A binder at this site has to cover exposed proline, valine, methionine and tyrosine side chains while finding partners for the lysine and acidic residues beside them. The surface belongs to an ATP synthase F1 complex delta/epsilon subunit N-terminal domain-containing protein from the Microgenomates group.

The target sequence was: MDTLQVRIVSPKGEVFKGEATAVSSRNSVGNFDILPQHANFVTLVRSEKIVVRLISGKAVEFKYDLAIVHAGLGKVDIYTDVPEEMTAK

The starting binder was an antibody Fv: VH: QVQLQQSGAELVRPGASVTLSCKASGYSITDLIMHWVKQTPVHGLEWIGTIIPNIGRTAYNQKFKGKAILTAGKSSSTAYMELRSLTSEDSAVYYCTGIIGDSEYWGQGTLVTVSA VL: DVVMTQTPLSLPVSLGDQASISCRSSQSLVDSNGNINLHWYLQKPGQSPNLLIYKVSNRYSGVPDRFSGSGSGTDFTLKISRVEAEDLGVYFCSQNRPMPLTFGGGTKLEIK

Modelled complex:
């Protein structure tokens, strides 16, 4: 079955790496889910839980003041602890 | 083996521009966050800016906005820094640096000399 | 911007001496997770900076146990219990949160 390769990366290193079936959170528009076969996108998550559902069935939760979530090519890369300036294109 | 390999020394004239490169070998640049740092005897180490090559997002020290432009080529696994409108104040050693896994890597530095 | 102030600027020693380098930040370096984002680097002659200590007291991989870091709040110290020739160079403290990233002015460890 299709899965997601999830990484959480900060300027000071990789916080998390794992294989998952879904990533769920909330942005300024509302709740969202990232599943395998997702479209490419970038979104911002501010002080909301990011839930990573592992292939084991367990869910792991993360929370950051600011996270940039990039979904694409079967990957979810989550950038934490980055300058606010990076939220602008 | 992971390395950040920087381009060679530059001798340039005032008013010109120069582009420095930093190639990630042994690892994909898309998997890291990269910083650029200036070093001079007078000011020591100064952060110029940061790029996330995978998504092209950048942040700059206010001191270097308009002076430095950070970009990256994902297929070449290379980060770039353009320095514009060079003056003698831009003469320095410039480093790229980033963390891959649990290890911090620095390029070897690129000397830029701005001379009339 | 967070100002990082190092003392002394120059620290002459004999091999085998104990050395102590101070770094003071202009504001707290504690992040929302309780981490203290103060780091130490050594730049040996002709080299780029090399990480020694991260988050106050954690030795980076391959760093000898004669190096130790301590401190809290805004006052931090790097100690070298017995200086060896390979320890000579310029030491920098740095912080990477809050932004912008800032560095201390450096302390040159050199032979008397």
């Amino acid at each position: 079955m299709d899965t997601l390769q999830v990484r959480i990366v900060s300027p000071k290193g990789e916080v998390f790496k794992g294989e998952a079936t879904a990533v769920s959170s909330r942005n300024s528009v509302g709740n969202f889910d990232i599943l395998p076969q997702h479209a490419n996108f970038v979104t911002l998550v501010r002080s909301e839980k990011i839930v990573v559902r592992l292939i084991s069935g367990k869910a792991v939760e993360f929370k950051y003041d600011l996270a940039i979530v990039h979904a694409g090519l079967g990957k979810v890369d989550i950038y934490t602890d980055v300058p606010e300036e990076m939220t602008a294109k | 083996q992971v390395q950040l390999q920087q381009s060679g020394a530059e001798l340039v004239r005032p008013g010109a521009s120069v582009t420095l490169s930093c190639k990630a070998s042994g690892y994909s640049i898309t998997d890291l966050i990269m910083h650029w740092v200036k070093q001079t005897p007078v000011h020591g180490l100064e952060w110029i800016g940061t790029i996330i090559p995978n998504i092209g997002r950048t942040a700059y020290n206010q001191k270097f906005k308009g002076k430095a432009i950070l970009t990256a080529g994902k297929s070449s696994s290379t980060a770039y820094m353009e320095l514009r409108s060079l003056t003698s104040e831009d003469s320095a050693v410039y480093y790229c640096t980033g963390i891959i896994g649990d290890s911090e890597y620095w390029g070897q530095g690129t000397l830029v000399t701005v001379s009339a | 911007d967070v100002v990082m102030t190092q003392t002394p600027l120059s620290l002459p020693v004999s091999l085998g001496d104990q050395a102590s380098i101070s770094c003071r930040s202009s504001q707290s370096l504690v992040d929302s997770n309780g981490n203290i984002n103060l780091h130490w680097y050594l730049q040996k002659p002709g080299q780029s900076p090399n990480l020694l200590i991260y988050k106050v007291s954690n030795r980076y991989s391959g760093v000898p146990d004669r190096f130790s870091g301590s401190g809290s709040g805004t006052d931090f110290t790097l100690k070298i219990s017995r200086v060896e020739a390979e320890d000579l160079g310029v030491y920098f403290c740095s912080q990477n949160r809050p932004m912008p990233l800032t560095f201390g002015g450096g302390t040159k460890l050199e032979i008397k």

All structures and binding effects described here, however plausible, were computed rather than measured. Numbering is sequential along each chain; residues marked heavy or light belong to the antibody, and all others to the target. Each candidate was made from and compared with the working design, the best so far.

Heavy A59M was predicted to destabilize the complex. In CDR-H2, methionine lay against Pro83, Glu85 and Met86 just as alanine had, but heavy Ile33 lost Ser10 and Tyr79. The extra bulk may have shifted the antibody's seating.

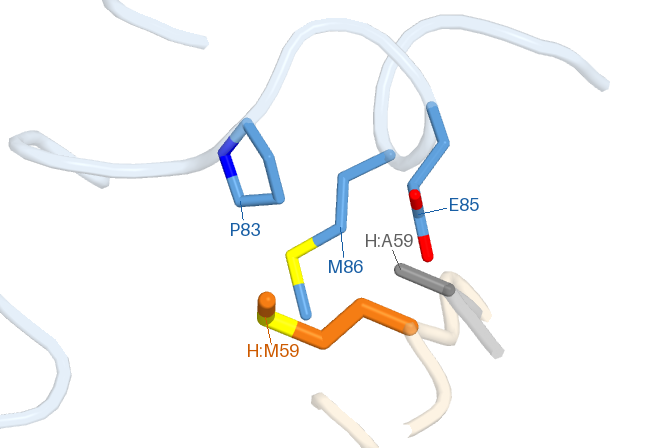
Heavy A59M, with the old side chain gray, the new one orange, and target Pro83, Glu85 and Met86 blue. Only one of the repeated predictions is pictured each time, with dashes for its possible hydrogen bonds; only those that persist from model to model count as bonds in the text.

Light M99F was predicted to boost binding and entered the working design. The CDR-L3 methionine had rested on Pro83, whereas phenylalanine covered Val82 as well. A broad, rigid ring plausibly suited this nonpolar patch better than a flexible chain.

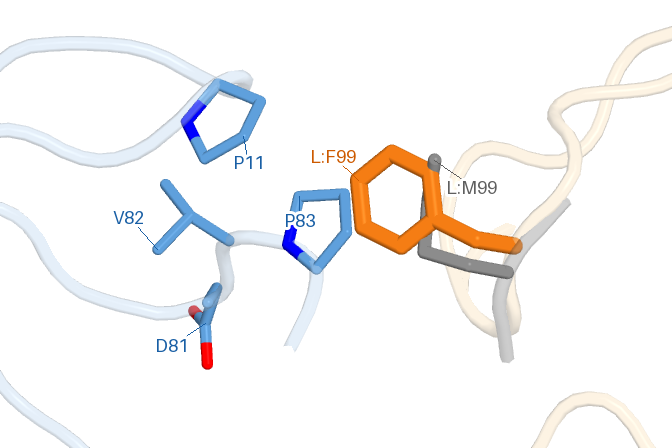
Light M99F with target Pro11, Asp81, Val82 and Pro83.

The calculation disfavored heavy I33T. The CDR-H1 isoleucine had nestled against Val9, Ser10, Pro11 and Tyr79, while the smaller, more polar threonine only grazed Val9 and Tyr79. New polar contacts elsewhere apparently could not repay the lost packing.

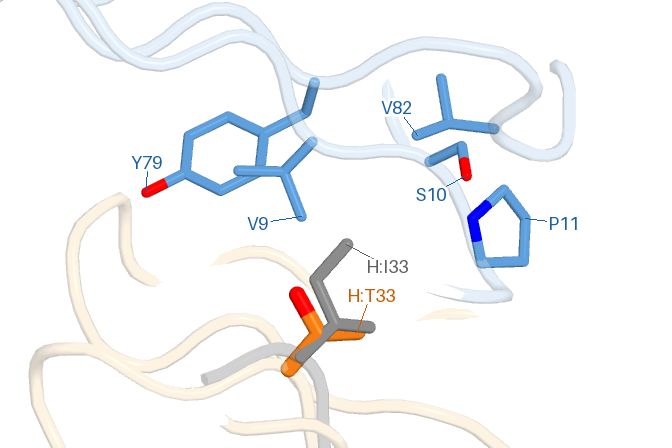
Heavy I33T with target Val9, Ser10, Pro11 and Tyr79.

Heavy I55T was expected to hurt badly. Isoleucine in CDR-H2 had spanned the rings of His70 and Tyr79; threonine kept only His70, and heavy Ile33 came away from Pro11. This aromatic surface seemed to need substantial nonpolar cover.

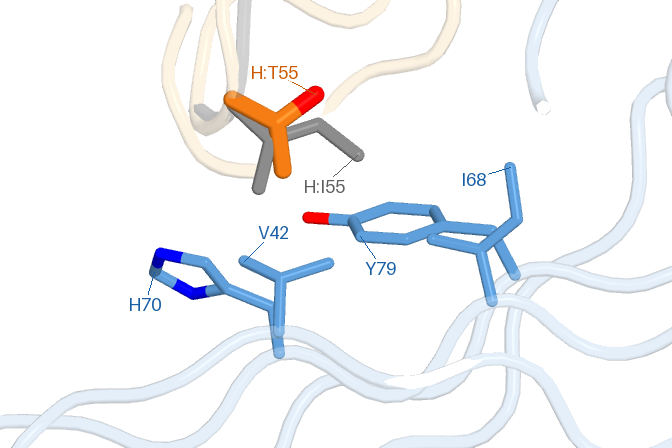
Heavy I55T with target Val42, Ile68, His70 and Tyr79.

Light S32N left predicted binding about the same and was not kept. Serine in CDR-L1 had scarcely reached Asp65, and asparagine hydrogen-bonded to it. Such a bond may gain little when both partners could bond to water instead.

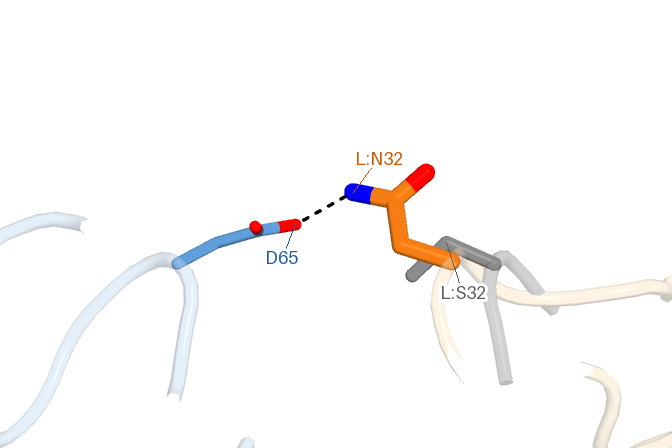
Light S32N beside target Asp65.

Heavy N54T was predicted to diminish binding. The CDR-H2 asparagine, whose amide can both donate and accept, had hydrogen-bonded to His70, Asp77 and Tyr79. Threonine merely brushed the rings and lost Asp77 altogether, so the broken network was the likely cost.

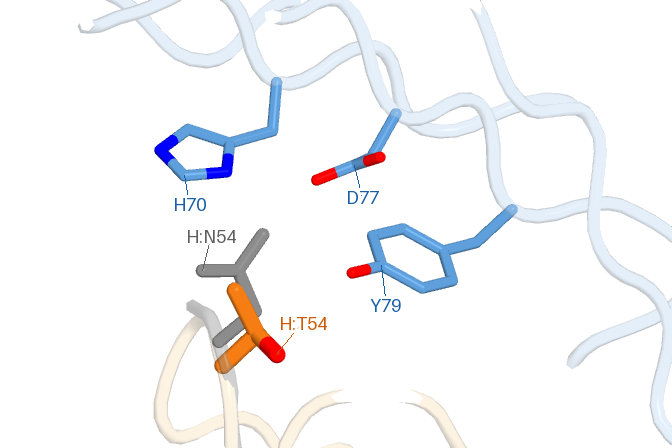
Heavy N54T with target His70, Asp77 and Tyr79.

Heavy I55Q was strongly disfavored by the calculation. Glutamine preserved isoleucine's packing against His70 and Tyr79 and even hydrogen-bonded to His70, but neighboring heavy Asn54 lost its bond to Asp77. Taken with threonine, this suggested that polar groups suited the position poorly, even when they reached both rings.

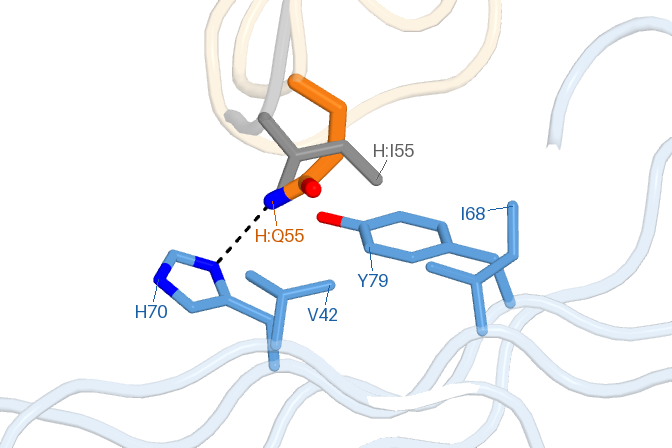
Heavy I55Q with target Val42, Ile68, His70 and Tyr79.

With heavy I33E, the complex was predicted to be destabilized. Isoleucine's packing across Val9 to Pro11 and Tyr79 dwindled to glancing contact with Val9 and Tyr79, and light Arg97 lost its salt bridge to Asp81. Like threonine, glutamate was probably too polar for this patch.

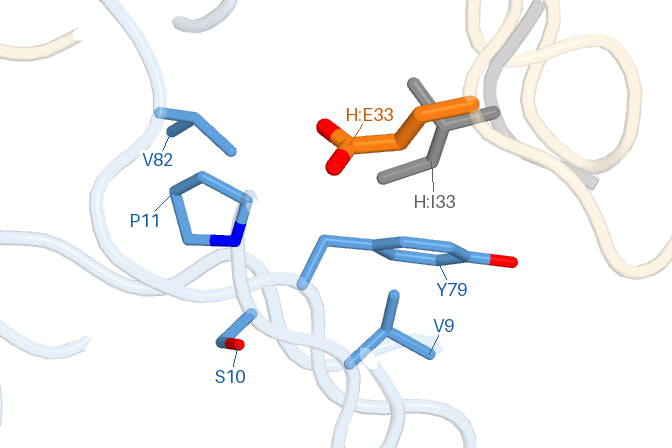
Heavy I33E with target Val9, Ser10, Pro11 and Tyr79.

Light N96Y was favored by the calculation and carried forward. Both the old and new CDR-L3 side chains lay against Lys12, so no new partner explained the gain. The ring may have offered a broader surface to the lysine's hydrocarbon stem.

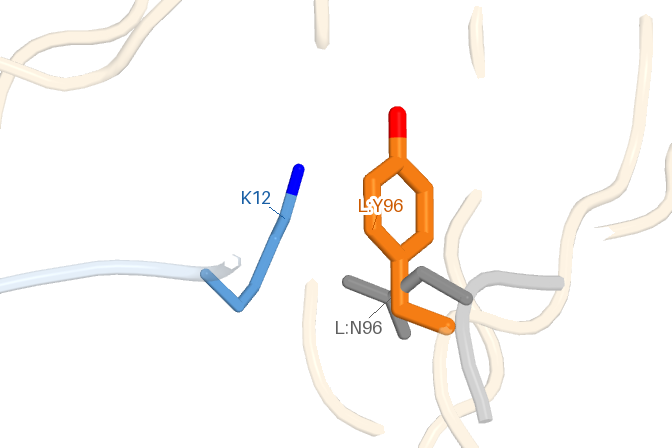
Light N96Y beside target Lys12.

Heavy N54K made little difference to computed binding, and asparagine stayed. Lysine exchanged the hydrogen-bond network for packing against His70 and Asp77 and a salt bridge to the latter, while approaching the like-charged Lys75. Holding on to Asp77, which threonine had not done, may have balanced the losses.

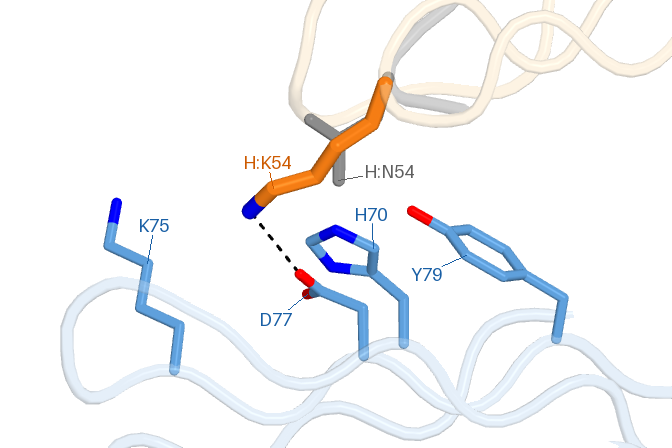
Heavy N54K with target His70, Lys75, Asp77 and Tyr79.

Heavy D31R was expected neither to help nor to hurt and was set aside. This CDR-H1 position hydrogen-bonded to Arg7 through its backbone both before and after. That probably explains why charge reversal was tolerated even near the positive Arg7 and Lys75.

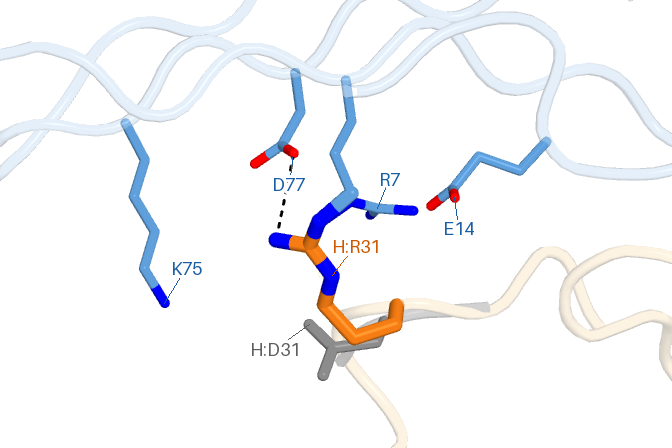
Heavy D31R with target Arg7, Glu14, Lys75 and Asp77.

Heavy A59K was predicted to destabilize the complex severely. Alanine had fitted against Pro83, Glu85 and Met86, but with lysine the antibody could not be placed reliably, leaving no contacts to interpret. Limited room would account for both this result and the methionine one.

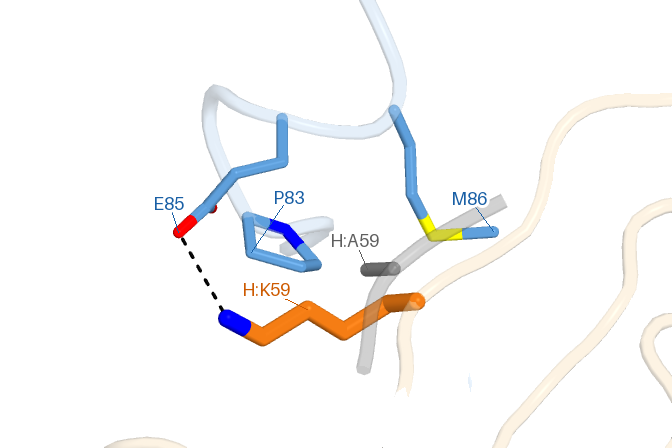
Heavy A59K with target Pro83, Glu85 and Met86.

The calculation was indifferent to light S32T, so serine remained. Threonine, like serine, only skimmed Asp65. Together with asparagine, it suggested that this position contributed little.

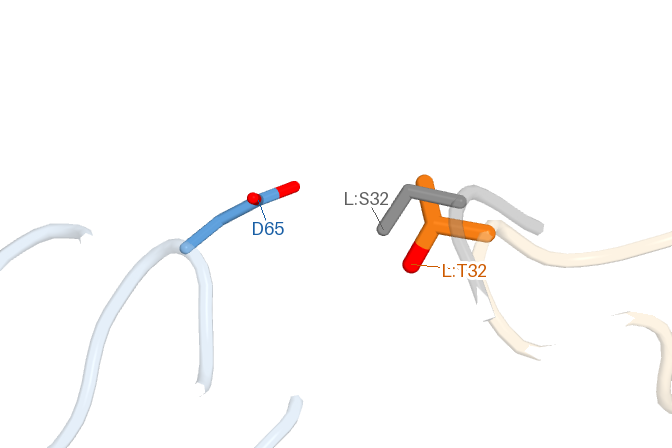
Light S32T beside target Asp65.

Light N37Q was predicted to stabilize the complex and joined the working design. The CDR-L1 asparagine had made no consistent target contact, while glutamine, a methylene longer, just reached Lys12. So faint a contact did not really explain the gain.

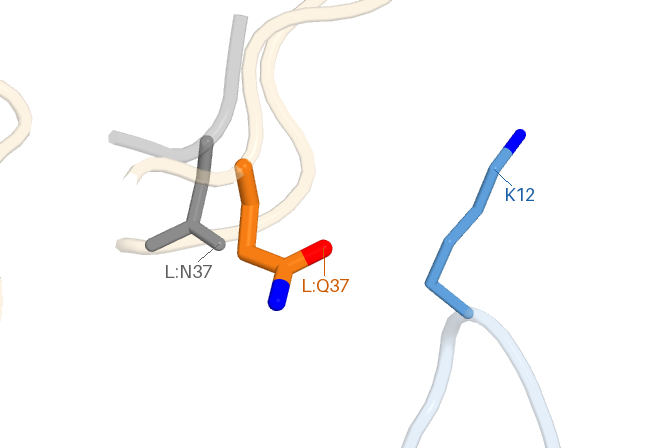
Light N37Q beside target Lys12.

Heavy I99L was expected to hurt. Leucine kept the CDR-H3 isoleucine's contacts with Lys12 and Gly13, but light Phe99, which by then lay against Pro11, traded that contact for Asp81. Moving the side chain's branch point may have disturbed packing shared between the chains.

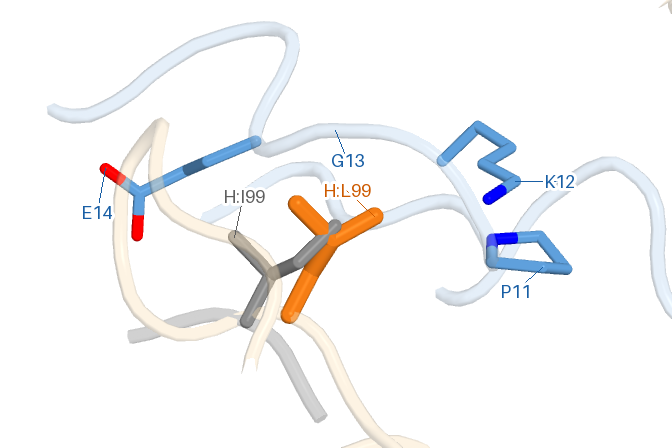
Heavy I99L with target Pro11, Lys12, Gly13 and Glu14.

Predicted binding was essentially unchanged by heavy I51V, which was not adopted. Either side chain at this CDR-H2 position made only marginal contact with Met86, so there was presumably little to lose.

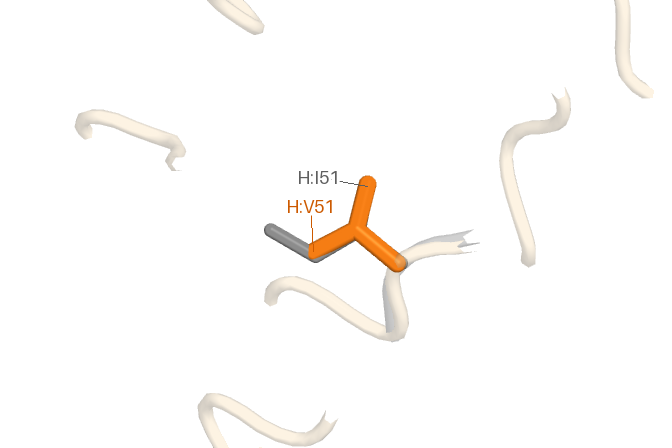
Heavy I51V, with no target residue close enough to be drawn.

Heavy R57Y was predicted to diminish binding sharply. The CDR-H2 arginine had lain along Met86 and hydrogen-bonded to the backbone of Met86 and Thr87. Tyrosine instead met Ile68 and Val82 and bonded to the Pro83 backbone, while heavy His35 lost Pro11 and heavy Thr50 lost Met86. The interface appeared to have slipped, with new packing a poor substitute for arginine's hold.

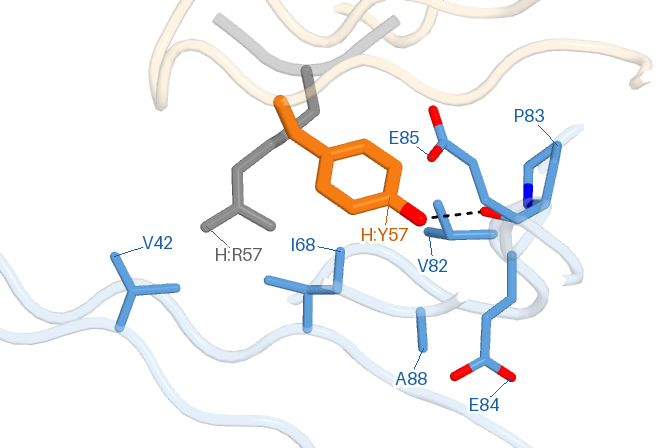
Heavy R57Y with target Ile68, Val82, Pro83 and Glu85.

The best design overall combined light M99F, N96Y and N37Q with the original heavy chain. The calculation strongly favored it over the start, and its interface was modelled with confidence.

Its sequence was: VH: QVQLQQSGAELVRPGASVTLSCKASGYSITDLIMHWVKQTPVHGLEWIGTIIPNIGRTAYNQKFKGKAILTAGKSSSTAYMELRSLTSEDSAVYYCTGIIGDSEYWGQGTLVTVSA VL: DVVMTQTPLSLPVSLGDQASISCRSSQSLVDSNGNIQLHWYLQKPGQSPNLLIYKVSNRYSGVPDRFSGSGSGTDFTLKISRVEAEDLGVYFCSQYRPFPLTFGGGTKLEIK

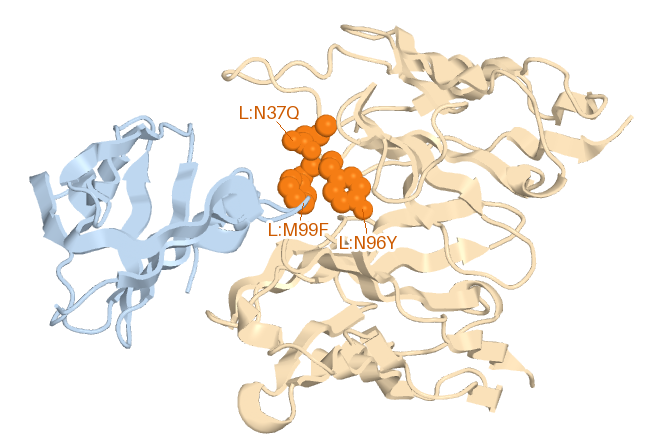
The whole final complex, with the target pale blue, the binder pale orange, and side chains that differ from the start as orange spheres.

For this target, the predictions favored a closely fitted heavy chain: isoleucine at heavy 33 against Val9, Pro11 and Tyr79, at heavy 55 across His70 and Tyr79, and at heavy 99 beside Lys12 and Gly13. They preferred a small residue at heavy 59, arginine at heavy 57 to hold the Met86 and Thr87 backbone, and a partner for Asp77 at heavy 54, whether asparagine or lysine. Salt bridges from heavy Glu104 to Lys12, heavy Lys65 to Glu85 and light Arg97 to Asp65 and Asp81 also featured in the final model, though those positions were never varied.

On the light chain, the predictions favored aromatic rings in CDR-L3, with light Tyr96 ending up against Pro11 and Lys12 and light Phe99 against Pro11, Val82 and Pro83, along with glutamine at light 37. The changes tried at light 32, heavy 31 and heavy 51 hardly mattered. What the predictions advised against was polarity at heavy 33 or 55, bulk at heavy 59, leucine at heavy 99 and tyrosine at heavy 57, even where such changes brought new contacts.